Our starting design was a helical minibinder that laid its first helix across a largely hydrophobic face of the target, with its second and fourth helices gripping either side. The target was a Rha family transcriptional regulator from the Bacillus cereus group.

Target sequence: MSRLQAIQHPVSHLVFLEGNDLVTDSLTVADVFNKRHADVLKSIESLNCSKEFSERNFSLAEYKDAQQKIRPKYLLKRDGLMFWLWDIRVKELLK

Starting binder: SNSLSRSEKVRLLFGAFTLIYAAIIKGLISEEEIDRILEELREEVRDNPELLRWVDEYRRGVKRYRRDPEELERWQEEFMRRFLRRFL

Every structure and binding effect here was computed, so however plausible, none is a measurement. Mutations always name binder residues, and the partners they touch belong to the target.

We began on the second helix with I37L and E44I. I37 had rested against the target's S12 and V15, while E44 grazed L17. Predicted binding was weaker. Neither replacement kept a steady contact, and the binder's L41 lost L17, suggesting that this flank had loosened.

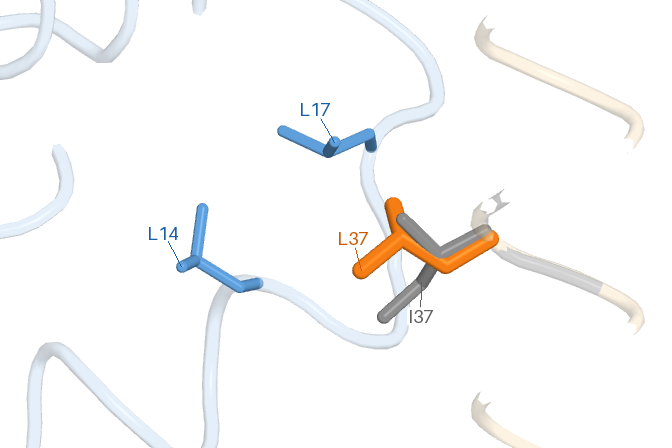
I37L near the target's L14 and L17, with the old side chain gray, the new one orange and target residues blue. The close-ups each come from a single predicted structure, whose polar contacts are dashed; a bond that most other predictions lack is treated as absent in the text.

Next came T18V, where the first helix met the target's F33, and R81E, where the fourth hydrogen-bonded to the backbone of L93. The predicted loss was large, with no reliable pose. Glutamate cannot donate a hydrogen bond as arginine does, which may have mattered.

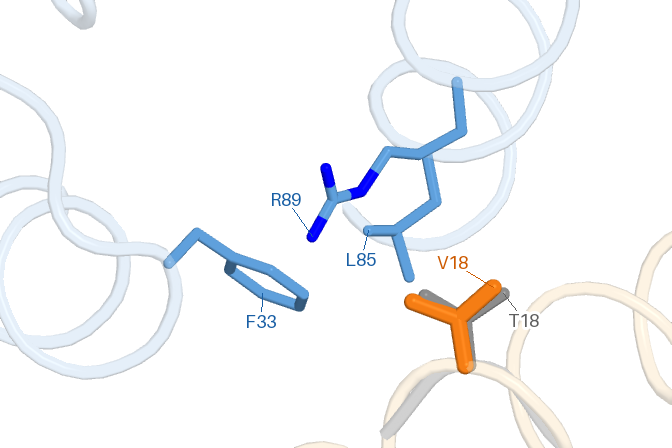
T18V with the target's F33, L85 and R89.

E40V changed a residue lying against the target's L17, and L88F a terminal leucine that brushed W86, V90 and L94. Predicted binding was much weaker. The binder's placement became uncertain, leaving no contacts to explain why.

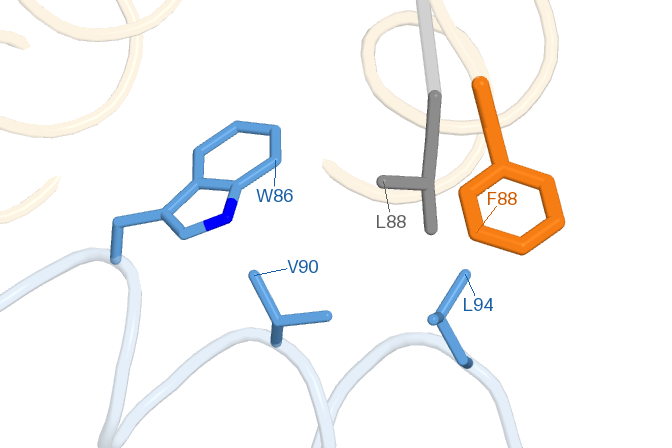
L88F with the target's W86, V90 and L94.

Another design paired L19M with E44H. L19 had nestled among the target's L14, V15, F33 and L85, and E44 had skimmed L17. This gave a predicted loss. Histidine hydrogen-bonded to the backbone of V15, while methionine exchanged L14 and V15 for P10 and V11. Its flexible chain may have anchored the helix less well.

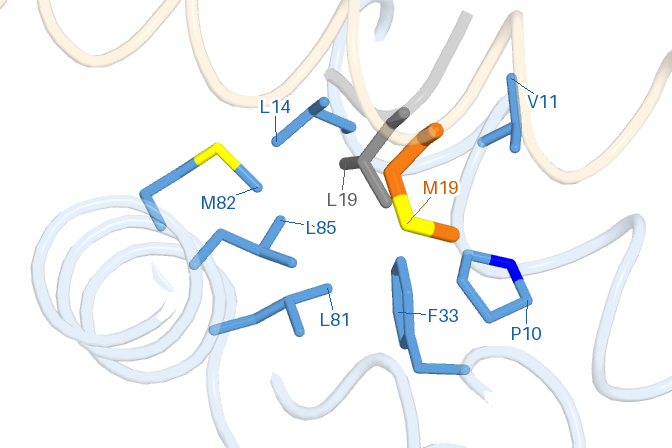
L19M among the target's P10, V11, L14, F33 and L85.

R36N replaced a hydrogen-bond partner of the target's S12, and L84T a leucine lying on W86, V90 and L93. Predicted binding fell sharply, and no dependable pose emerged. Asparagine has less reach than arginine, and threonine would cover less of that greasy patch; either could have hurt.

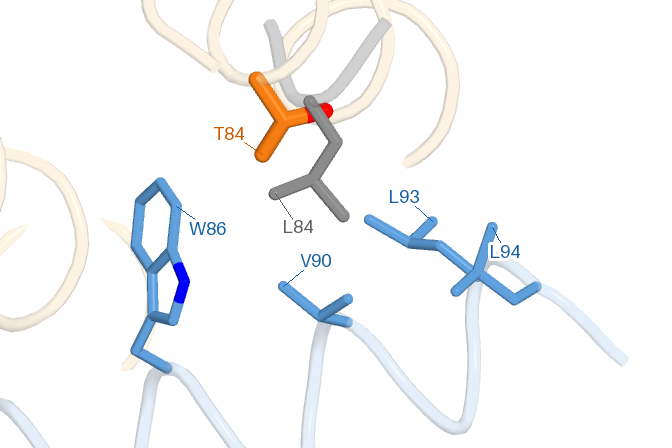
L84T with the target's W86, V90, L93 and L94.

We then saw R11I, where arginine had leaned on the target's W86, together with L88F at the fringe of the same patch. The result was a large predicted loss without a trustworthy pose. Isoleucine may be a poor substitute for a long, charged chain beside tryptophan, though L88F had already appeared in another large loss.

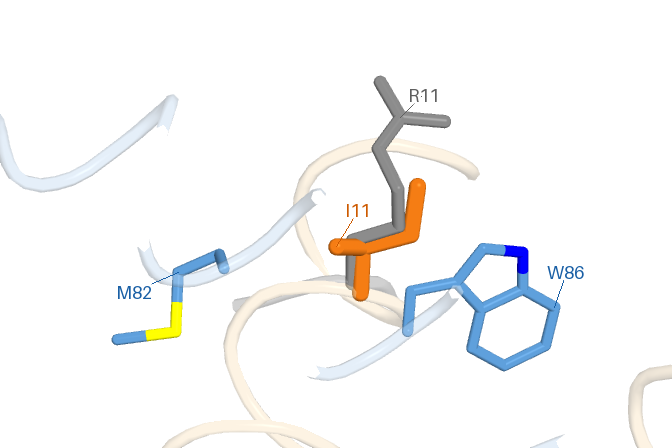
R11I beside the target's M82 and W86.

F14Y altered a ring seated among the target's L85, W86, R89 and L93, and R81A removed the side chain bonded to L93's backbone. Predicted binding weakened, and the pose was unresolved. A hydroxyl may be unwelcome in that pocket, and alanine, like glutamate, cannot supply arginine's hydrogen bond.

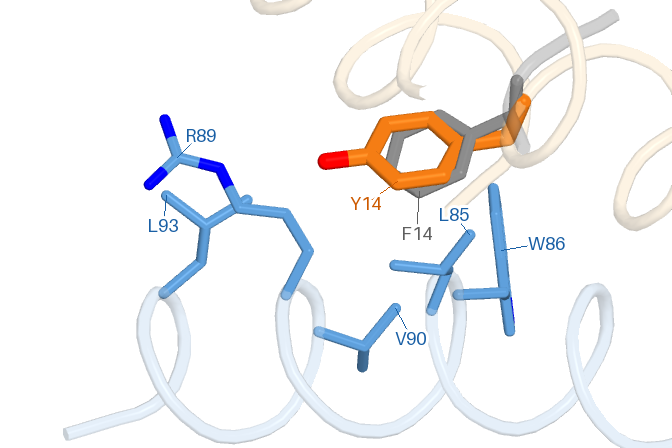
F14Y among the target's L85, W86, R89, V90 and L93.

T18V returned with A23M, at positions touching the target's F33 and V11, respectively. Predicted binding was essentially unchanged, so the starting design stayed the best design so far. Valine kept F33 and added R89, while methionine kept V11. This tolerance suggests that R81E was the likelier cause of the earlier loss with T18V.

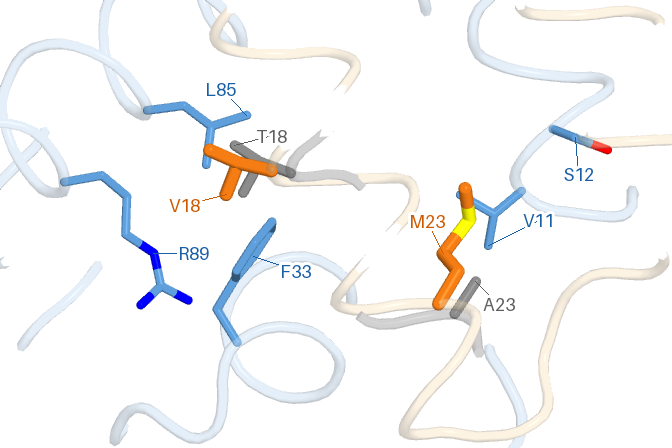
T18V and A23M with the target's V11, S12, F33, L85 and R89.

On the second helix, R36H and I37E replaced the hydrogen bond to the target's S12 and the packing against S12 and V15. Predicted binding came out weaker, with the pose in doubt. Neither substitution tried for I37 had fared well, so its particular hydrophobic shape may matter, although neither was tested alone.

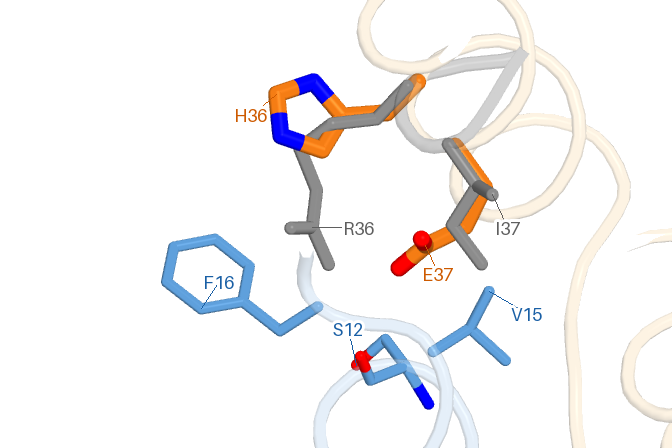
R36H and I37E near the target's S12, V15 and F16.

A23E and L41K put charges where alanine had met the target's V11 and leucine had met L17. A predicted loss followed, again without a convincing pose. Charged groups give up water reluctantly, which probably made them poor partners for these nonpolar residues.

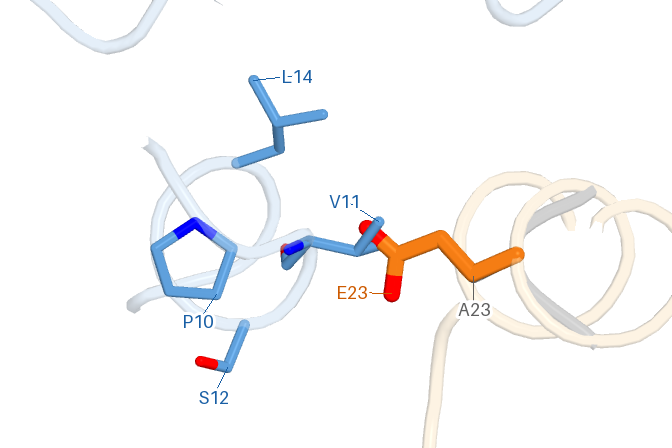
A23E near the target's P10, V11, S12 and L14.

E33H and L88W changed peripheral residues, the former barely reaching the target's P10 and S12, the latter W86, V90 and L94. Predicted binding was far weaker, and the binder could not be placed reliably. Every design with an aromatic at binder position 88 had now suffered a large predicted loss, hinting that a ring fits poorly there.

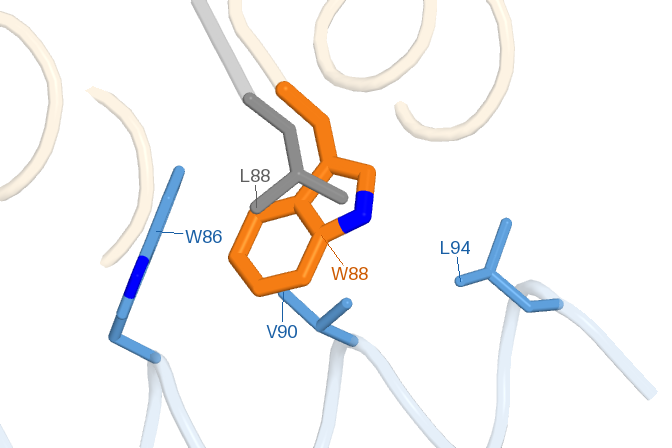
L88W with the target's W86, V90 and L94.

K26S shortened a lysine that lay on the target's V32 and hydrogen-bonded to N34 and the backbone of D31. With it came L84Y, over W86, V90 and L93. The predicted loss was steep and the pose uncertain. Serine probably could not span lysine's partners, and tyrosine, like threonine, may have matched the hydrophobic patch less well than leucine.

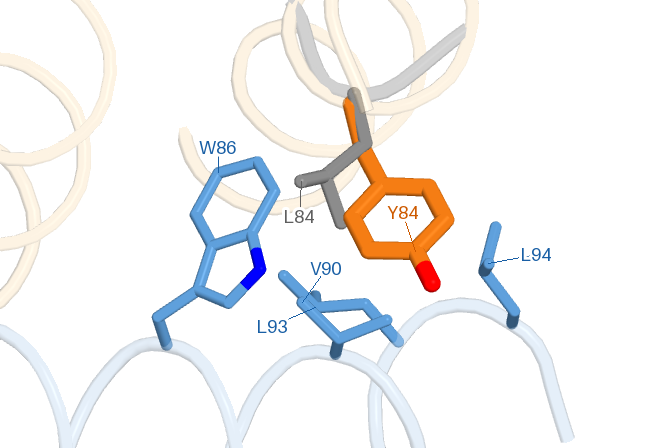
L84Y with the target's W86, V90, L93 and L94.

E40Q neutralized the glutamate against the target's L17, while Q76E charged a fourth-helix residue that had no steady partner. Predicted binding was stronger, and this became the best design so far. Q40 only skimmed L17, but E76 formed a salt bridge with R89, and the binder's K26 gained one with D31. Charge pairing plausibly helped, though the mutations' shares could not be separated.

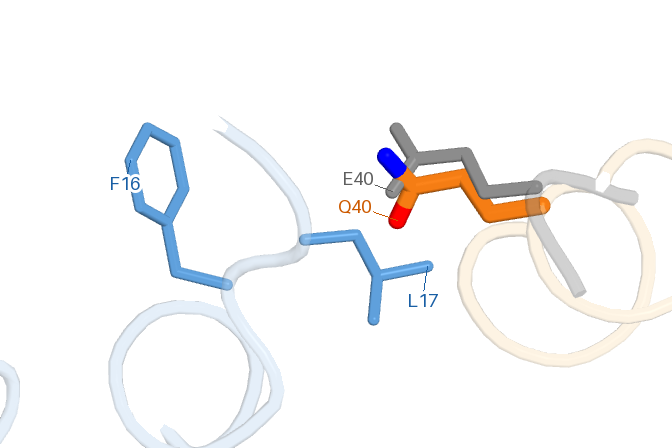
E40Q beside the target's F16 and L17.

Onto that design went A23M, facing the target's V11, and L28K, in a loop that now only brushed V11 and V32. They brought a predicted gain and were both kept. Methionine still touched V11, and lysine formed a salt bridge with D31. Since A23M had earlier been part of a neutral pair, the new charge seems the likelier contributor.

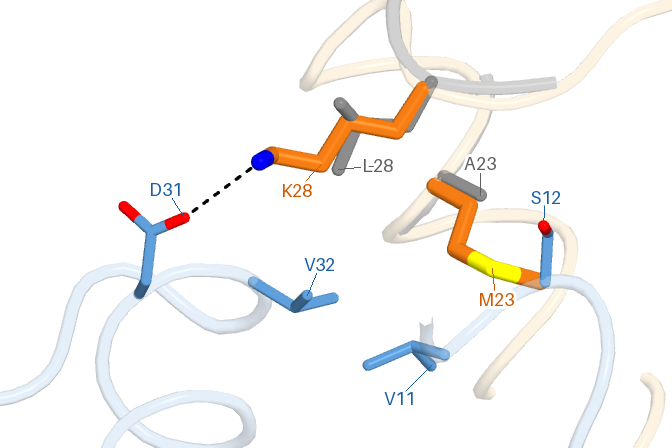
A23M and L28K with the target's V11, S12, D31 and V32.

L19F and E44R followed. L19 was then touching the target's V11, V15 and F33, and E44 had no lasting contact. Predicted binding strengthened again, making this the best design so far. The pose shifted: F19 settled against V15, L81, M82 and L85, and R44 paired with D79, despite the like charge of R78 nearby. The binder's E8 and R11 also reached F83, and R11 hydrogen-bonded to the backbone of N48. The larger ring and reversed charge may together have favored this new seating.

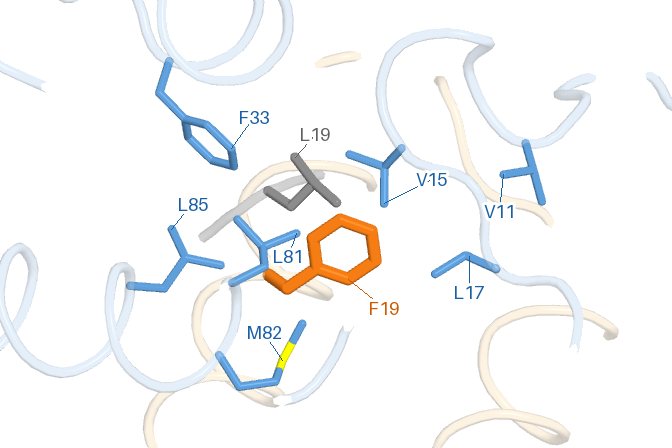
L19F among the target's V11, V15, F33, L81, M82 and L85.

From there, E8F replaced the glutamate resting on the target's F83, and I29Y a loop residue without a steady partner. Predicted binding was weaker, so both were dropped. F8 still met F83, and Y29 touched S12 and hydrogen-bonded to its backbone. These contacts did not account for the loss.

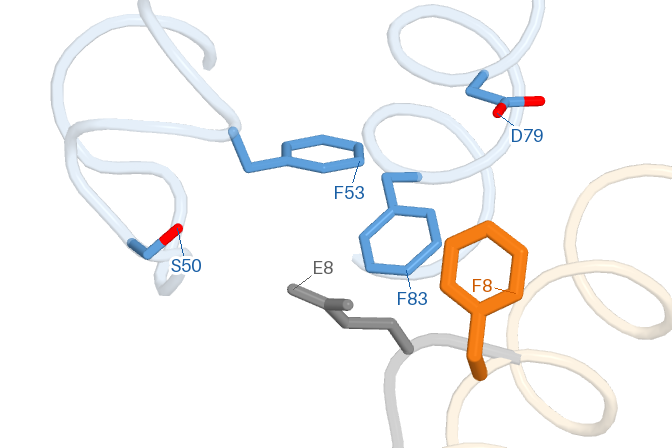
E8F with the target's S50, F53, D79 and F83.

R11L replaced the arginine touching the target's F83, W86 and N48 backbone, while F19M replaced the ring against V15, L81, M82 and L85. The pair produced a predicted loss. The pose moved, leucine kept only W86, and methionine turned toward P10, V11 and F33, retaining L85. Losing both the hydrogen bond and the ring's packing probably undid the previous seating.

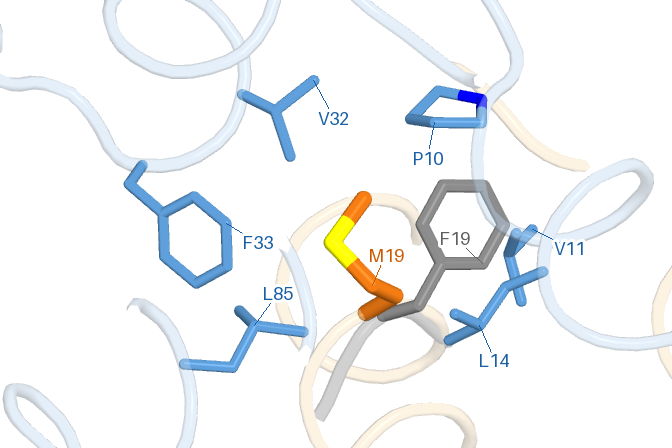
F19M with the target's P10, V11, L14, V32, F33 and L85.

The best design overall therefore carried L19F, A23M, L28K, E40Q, E44R and Q76E. Its predicted binding was much stronger than at the start, and its interface was modelled with confidence.

Final binder: SNSLSRSEKVRLLFGAFTFIYAMIIKGKISEEEIDRILEQLRERVRDNPELLRWVDEYRRGVKRYRRDPEELERWEEEFMRRFLRRFL

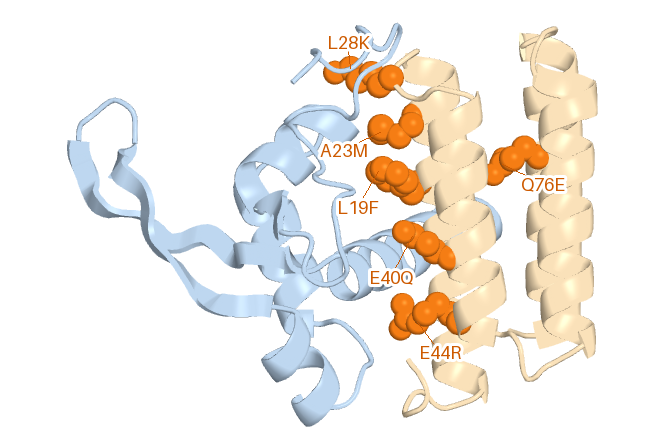
The final complex, with the target pale blue, the binder pale orange and the changed side chains as orange spheres.

So what did this target want? The predictions favored a hydrophobic center, with binder F19 against the target's V15, L81, M82 and L85, and binder F14 against W86, R89, V90 and L93. Leucines at binder positions 12, 84 and 88 extended that cover.

Around it, they favored long polar side chains: binder R11, K26 and R81 hydrogen-bonding to the target's backbone, and Q40 to its R78. Complementary charges suited the rim, with binder R44 meeting the target's D79 and E76 meeting R89. Binder K28 arrived with a predicted gain too, though its salt bridge was not among the final contacts.

Because mutations came in pairs, the cautions are inferences. The predictions argued against aromatics at binder position 88, polar groups at 14 or 84, methionine at 19, charges facing nonpolar target residues at 23, 37 or 41, and giving up the long basic side chains at 11, 26, 36 and 81.